# Shaping a nanobody interface against the histidine kinase FilI

Target, from the methanogenesis regulatory histidine kinase FilI of Methanothrix harundinacea: RDRLLSASAAASYSLLVNYDIDQIIIDVLQLLGEAVEADRAYIFENQTVDGEVLMSQRYEWTKGEVEPQINNPVLQSLPYHPDSSTFYEIISRGRPYVGLVKDLPESERAYLAPQGIVSILIVPIFVEDRLWGFIGFDDCHRERFWSNGEISVLQVAAGSIGGAFIR

Starting nanobody (VHH): DVQLVESGGGLVQPGGSLRLSCAASGFTFSRYHMGWFRQAPGKEREFIGAITDSGGSTEYADSEKGRFTISRDNSKNTLYLQMNSLRPEDTAVYYCAASLFWTDWYEYDYWGQGTLVTVSS

This is the structural model for those sequences.
């Protein structure tokens, strides 16, 4: 917890003082990802096309030899599948989405399992009361427990990231 | 109908021990992660700990580490909480809960009605 609180504070400061948003976001993902001992940390951005909300991966940090997904075309313009999944409903209400990939609906397992993800945590990012996208964390090795304390700190960090994108 | 029924609560002296049980029915117990929570009068419900669907891993709130032990018996559809070194501050209604998610986050699918534990001299 102390490591995560320190990482969140450093991330917020970096987002306030630097001009190169793309590099700062990657540094923030590394700080947060290391603090929670994740294998990947990433940011998806939403886009609306013909009334449908789609998600696309924009940033990624990976730990060591973990397979990067930043160039995976399946993760670009990906629909949320709101008719067969509660994912969009949960995060659009401001709630974290958390679980073991084995327990998730097929619509999510279909693109999460091939990435080697065992446990996933998603925290929504809001900009001006709209769901701009989300920050996510993967554990590719363990059935990882995600505590309310960890989730709460990461929700604050997501707010700071959303603030930076306003600018 | 899904039921989670806690038992084993009661009055106990400071420093004593108590074992709570949670009997489950109406769902496939072995597919659910289980948690224990408590709520003292006038306070928010708080997480005590959780155990995976198989029983292979446990997690405990930092404040409860070392005093409480969670176990389960999937053949009996029963969850247990062993509480040792009890203090007056442990006085609360204790709840078991079942979740598809491995977390302490309050998205548990099923909840018991609770059993009262009173720690008093």
């Amino acid at each position: 917890r102390d490591r995560l609180l320190s990482a969140s504070a450093a991330a917020s400061y970096s987002l306030l003082v630097n001009y190169d948003i793309d590099q700062i976001i990657i540094d923030v993902l590394q700080l947060l990802g290391e603090a929670v001992e994740a294998d990947r940390a990433y940011i998806f951005e939403n886009q609306t096309v013909d009334g449908e909300v789609l998600m696309s991966q924009r940033y990624e940090w990976t730990k060591g030899e973990v397979e990067p997904q930043i160039n995976n075309p399946v993760l670009q313009s990906l629909p949320y599948h709101p008719d067969s999944s509660t994912f969009y409903e949960i995060i659009s209400r401001g709630r974290p989405y958390v679980g073991l990939v084995k327990d998730l609906p097929e619509s999510e397992r279909a693109y999460l399992a091939p990435q080697g993800i065992v446990s996933i945590l998603i925290v929504p990012i809001f900009v001006e009361d709209r769901l701009w996208g989300f920050i996510g964390f993967d554990d590719c090795h363990r059935e990882r427990f995600w505590s309310n304390g960890e989730i709460s700190v990461l929700q604050v960090a997501a707010g700071s990231i959303g603030g930076a994108f306003i600018r | 109908d899904v039921q989670l029924v806690e038992s084993g609560g009661g009055l106990v002296q400071p420093g004593g021990s108590l074992r709570l049980s949670c009997a489950a029915s109406g769902f496939t117990f072995s597919r659910y992660h289980m948690g224990w929570f408590r709520q003292a009068p006038g306070k928010e419900r708080e997480f005590i700990g959780a155990i995976t669907d198989s029983g292979g891993s446990t997690e405990y709130a930092d404040s409860e580490k070392g005093r409480f032990t969670i176990s389960r018996d999937n053949s009996k559809n029963t969850l247990y909480l062993q509480m040792n070194s009890l203090r007056p501050e442990d006085t609360a209604v204790y709840y078991c809960a079942a979740s598809l998610f491995w977390t302490d986050w309050y998205e548990y699918d099923y909840w018991g009605q609770g059993t009262l534990v009173t720690v008093s001299s």

The site combines two stretches of the target, roughly R95 to D103 and E143 to Q155. The starting binder meets them mainly through CDR3, while its framework residue F47 and CDR2 residue E59 rest against target F145. Numbering is sequential along each chain and follows no antibody scheme.

All structures and outcomes here are computational predictions, with no experimental measurement behind them. Each step is compared with the working design, the best variant up to that point.

## CDR2 and the middle of CDR3

Problem: Binder T52, in CDR2, has no steady contact with the target. What does T52W do?

Solution: The predicted effect is strongly negative. The binder can no longer be placed reliably, possibly because the indole ring needs more room than this position offers. T52 stays.

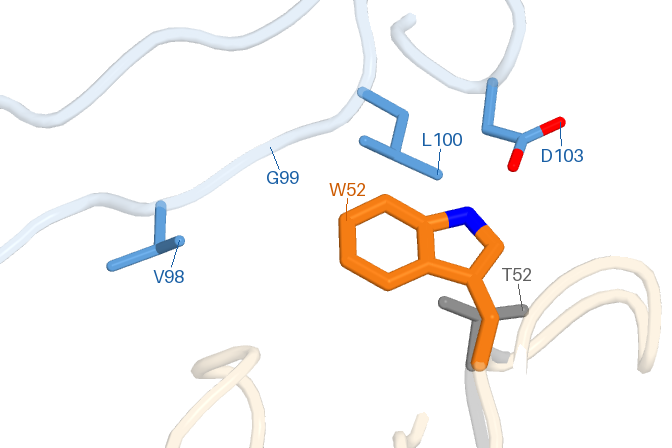
T52W near target V98, L100 and D103, with the old binder laid onto the new pose, the old side chain gray, the new one orange and target residues blue. In every panel, a dashed line is a polar contact in that particular model; some don't hold up in repeat predictions, and the text doesn't count them.

Problem: In CDR3, binder T103 lies against target V98 and hydrogen-bonds to the backbone of target W146. How does T103V fare?

Solution: The modelled interface deteriorates, so the mutation is dropped. Valine still meets V98, but the hydrogen bond disappears and binder D104 stops packing against target N148. Since valine is threonine's near match in shape, the missing hydroxyl is the likely cause.

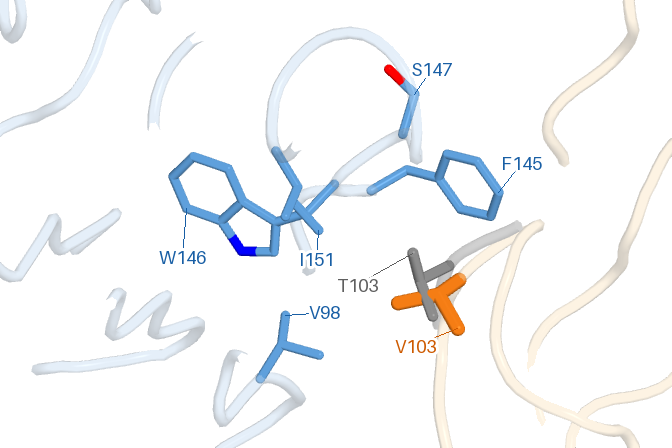
T103V among target V98, F145, W146, S147 and I151.

Problem: What happens when T52R replaces the binder's noncontacting threonine with a long, positively charged side chain?

Solution: The modelled interface deteriorates sharply, and no dependable binding geometry emerges. Arginine and tryptophan differ in chemistry but share bulk, which suggests a size limit. The working design is unchanged.

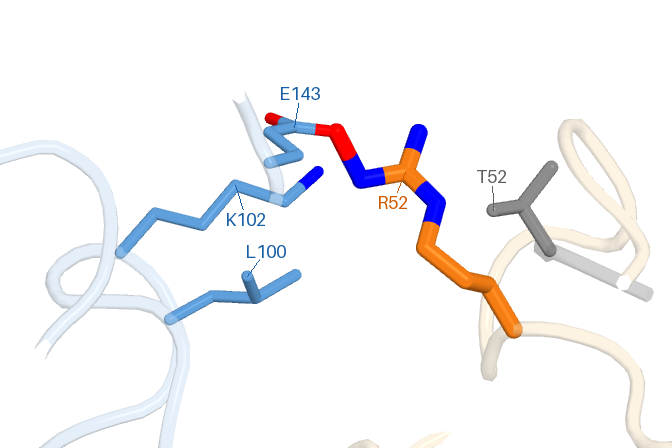
T52R with target L100, K102 and E143.

Problem: T52S removes a methyl group from the same binder residue, which makes no lasting target contact, and keeps its hydroxyl. What follows?

Solution: The predicted effect is strongly positive, and T52S enters the working design. Serine itself only grazes target E143, but binder S57 now hydrogen-bonds to E143, binder W102 packs against it, and binder Y106 bonds to the backbone of target V98. The smaller residue probably lets the surrounding loops settle against the target.

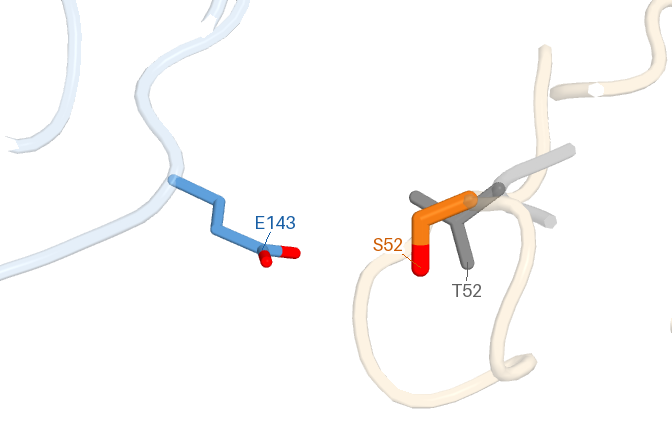
T52S beside target E143.

Problem: Binder T103 still touches target V98 and bonds to the W146 backbone. What is the effect of T103W?

Solution: A large deterioration of the modelled interface follows, leaving the binder's placement uncertain. Tryptophan removes the hydroxyl, as valine does, and probably crowds the site as well. T103 is retained.

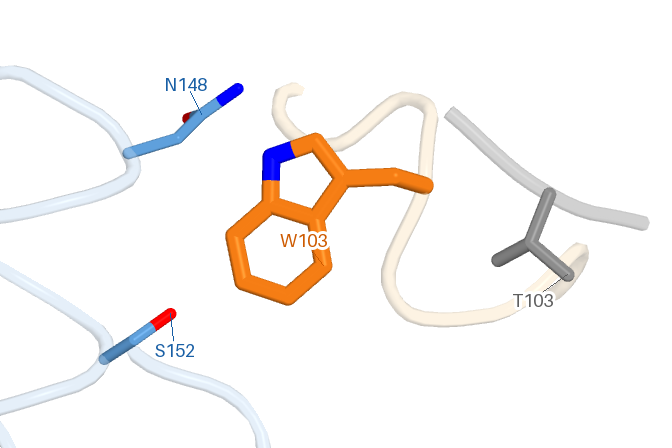
T103W near target N148 and S152, with the old binder laid onto the new pose.

## CDR3 and the target's helices

Problem: Binder W105 spreads across target P96, V98, N148, I151 and Q155. How does W105Y compare?

Solution: The modelled interface improves slightly, and W105Y is carried forward. Tyrosine gives up V98 but stays against P96, N148 and I151, and it hydrogen-bonds to Q155. A ring with a polar tip seems to suit this patch of mixed nonpolar and amide side chains.

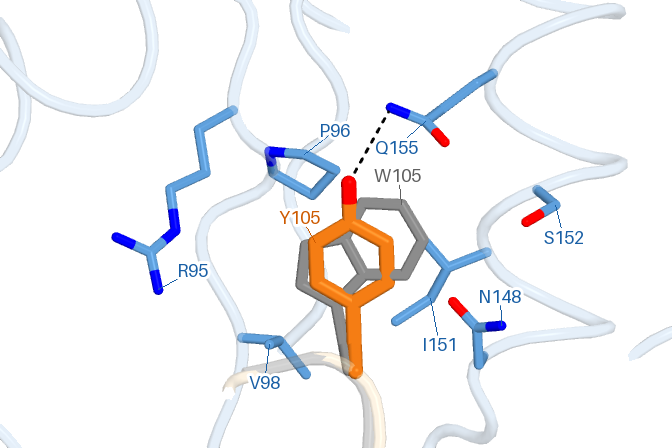
W105Y among target P96, V98, N148, I151 and Q155.

Problem: Binder L100 brushes target D103, while binder T103 engages target V98 and W146. What comes of L100R+T103V?

Solution: The predicted effect is strongly negative, with no trustworthy pose, and neither mutation is kept. T103V alone is unfavorable in an earlier background, so the lost hydroxyl plausibly contributes, but arginine's share cannot be separated.

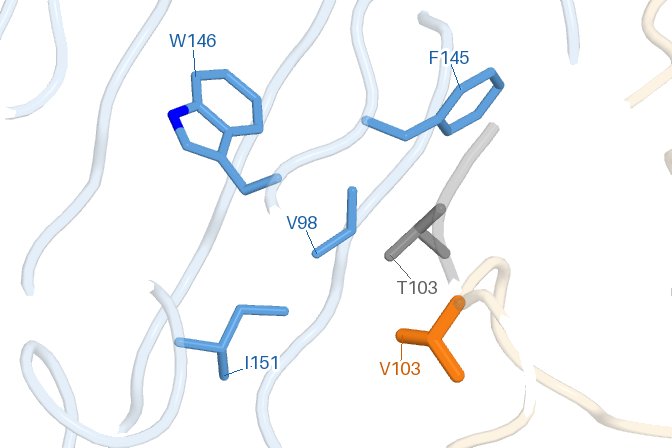
T103V with target V98, F145, W146 and I151.

Problem: L100F puts an aromatic ring where the binder's leucine only just reaches target D103. How does the interface respond?

Solution: The modelled interface deteriorates, and leucine remains. Phenylalanine packs against D103, and binder R31 gains a salt bridge to that residue but also approaches the like charge of target K102. Meanwhile, binder F47 loses target F145 and binder D104 loses target S147. Closer contact on one side may pull the binder away from the other.

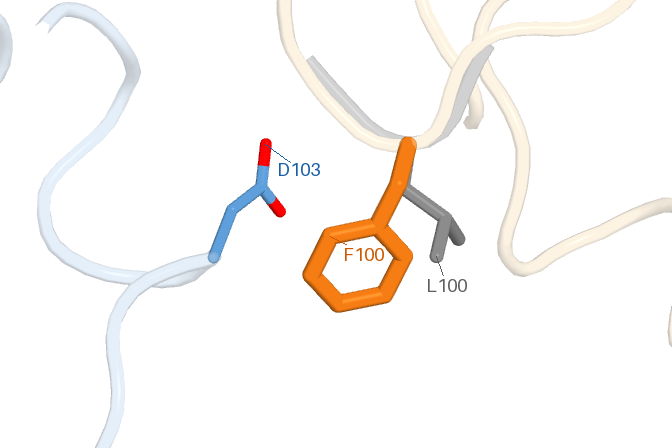
L100F beside target D103.

Problem: Binder L100 skims target D103. Binder W102 rests on target L100, E143 and F145 and bonds to the E143 backbone. What does L100Y+W102Y do?

Solution: The predicted effect is roughly neutral, and the pair is not adopted. Y100 packs against D103 and bonds to its backbone. Y102 adds target R144 to its neighbors but loses the backbone bond. Elsewhere, binder H33 meets target L100, binder S52 replaces S57 in bonding to E143, and binder D53 nears that same negative charge. These gains and losses may cancel.

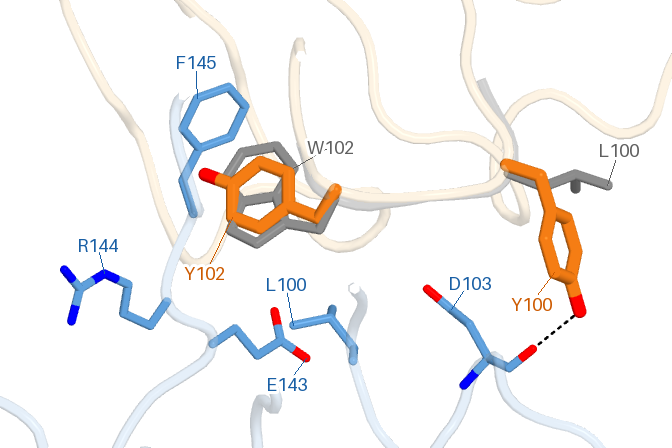
L100Y+W102Y with target L100, D103, E143, R144 and F145.

## Around target F145 and V98

Problem: Binder E59 lies against target F145, and binder L100 has marginal contact with target D103. How does E59V+L100K fare?

Solution: The predicted effect is slightly positive, and both mutations join the working design. The contacts do not explain it, since V59 still meets F145 and K100 hardly reaches D103. Valine may suit the aromatic ring, or lysine the nearby negative charge, but neither can be credited alone.

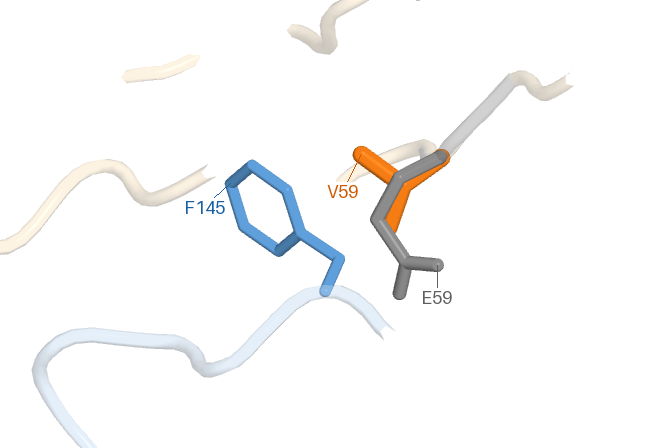
E59V beside target F145.

Problem: Binder D104 sits against target F145, S147 and N148 and bonds to the N148 backbone. What happens when D104N removes its charge?

Solution: The modelled interface holds about level, and D104 stays. Asparagine loses the packing against N148 but preserves the other contacts, including the hydrogen bond. This suggests that the charge itself is dispensable.

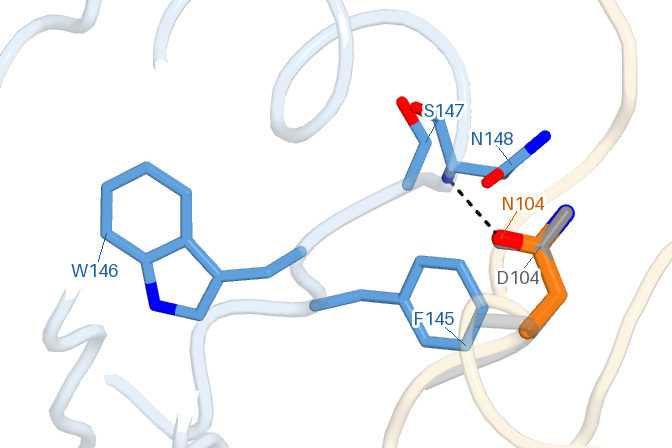
D104N with target F145, W146, S147 and N148.

Problem: In the working design, binder F101 makes only glancing contact with target V98 and D103. What does F101R change?

Solution: There is little predicted effect either way, so F101 remains. Arginine hydrogen-bonds to the V98 backbone, but binder S57 loses its bond to target E143 and binder D53 comes close to that like charge. The new bond may simply be offset.

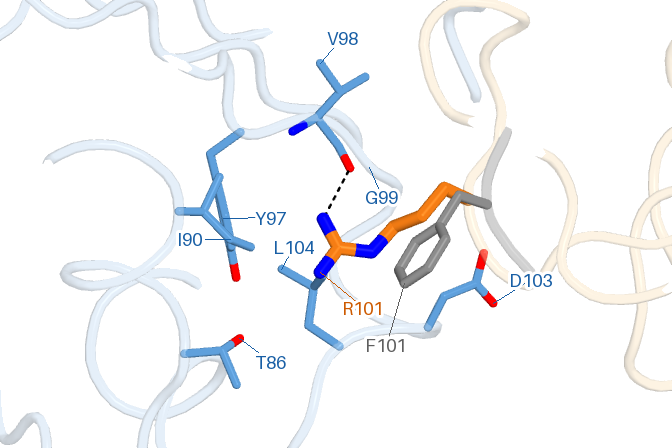
F101R near target Y97, V98, G99 and D103.

Problem: Binder V59 contacts target F145, and binder K100 lightly touches target D103. What results from V59W+K100H?

Solution: The modelled interface is about as good as before, and the pair is set aside. W59 covers target F145 and S147, and H100 packs against D103, while binder D53 again approaches target E143. Repulsion there could counter the added packing.

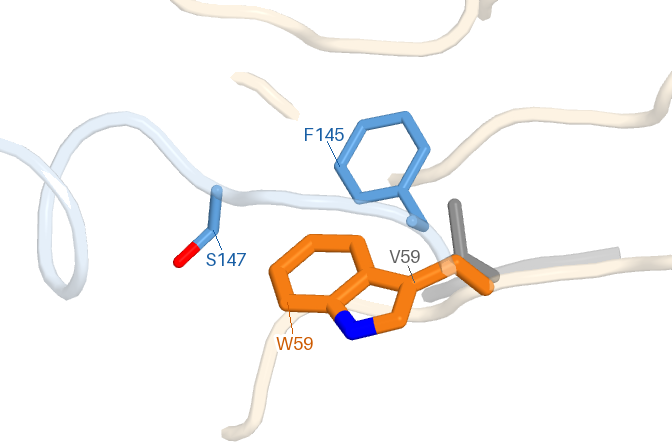
V59W beside target F145 and S147.

Problem: Binder Y105 lies on target P96, N148 and I151 and bonds to Q155. How does Y105I compare?

Solution: The predicted effect is strongly negative, and Y105 is kept. No reliable pose is available to interpret, but a short, branched, nonpolar side chain probably cannot span this patch, and it has no group to bond with Q155.

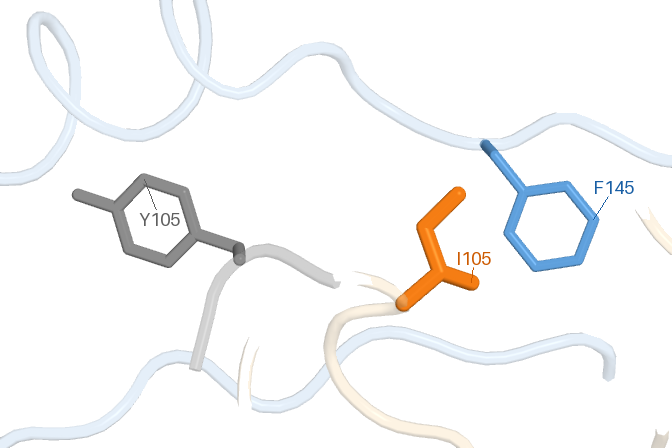
Y105I with target F145, the old binder laid onto the new pose.

## The whole interface

The best design overall carries T52S+E59V+L100K+W105Y, and its confidently modelled interface is a large improvement over the start.

Final nanobody: DVQLVESGGGLVQPGGSLRLSCAASGFTFSRYHMGWFRQAPGKEREFIGAISDSGGSTVYADSEKGRFTISRDNSKNTLYLQMNSLRPEDTAVYYCAASKFWTDYYEYDYWGQGTLVTVSS

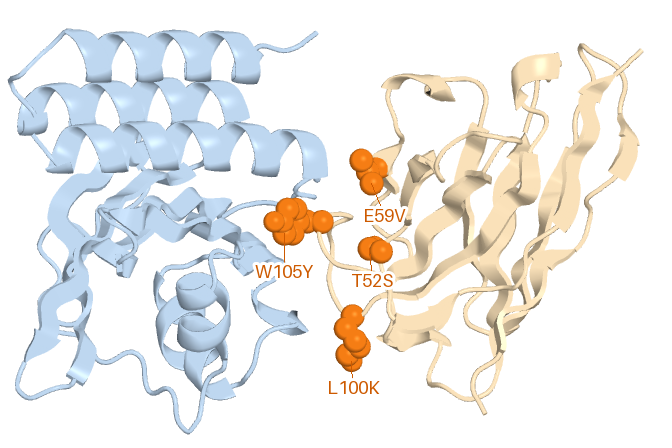
The final complex, with the target pale blue, the binder pale orange and side chains that differ from the start as orange spheres.

The predictions favor an interface carried by binder residues 102 to 106, which combine packing with hydrogen bonds, mostly to the target's backbone. W102 engages target L100, E143 and F145, and Y106 engages target R95, P96 and V98. Between them, the models favor threonine with its hydroxyl at 103, a compact polar residue such as aspartate or asparagine at 104, and an aromatic at 105, with tyrosine slightly ahead of tryptophan.

In CDR2, the clearest preference is a small serine at binder position 52, which appears to let S57 and W102 reach target E143. Binder D53 supplies a salt bridge to target K102, while binder F47 and V59 flank target F145. Binder positions 59 and 101 look more permissive, and results at 100 vary with the residue and its accompanying mutation.

In the binder, the predictions argue against bulk at 52, valine or tryptophan at 103, isoleucine at 105 and phenylalanine at 100. Added contacts bring no expected gain in binding here when they come with lost interactions elsewhere or with like charges drawn together.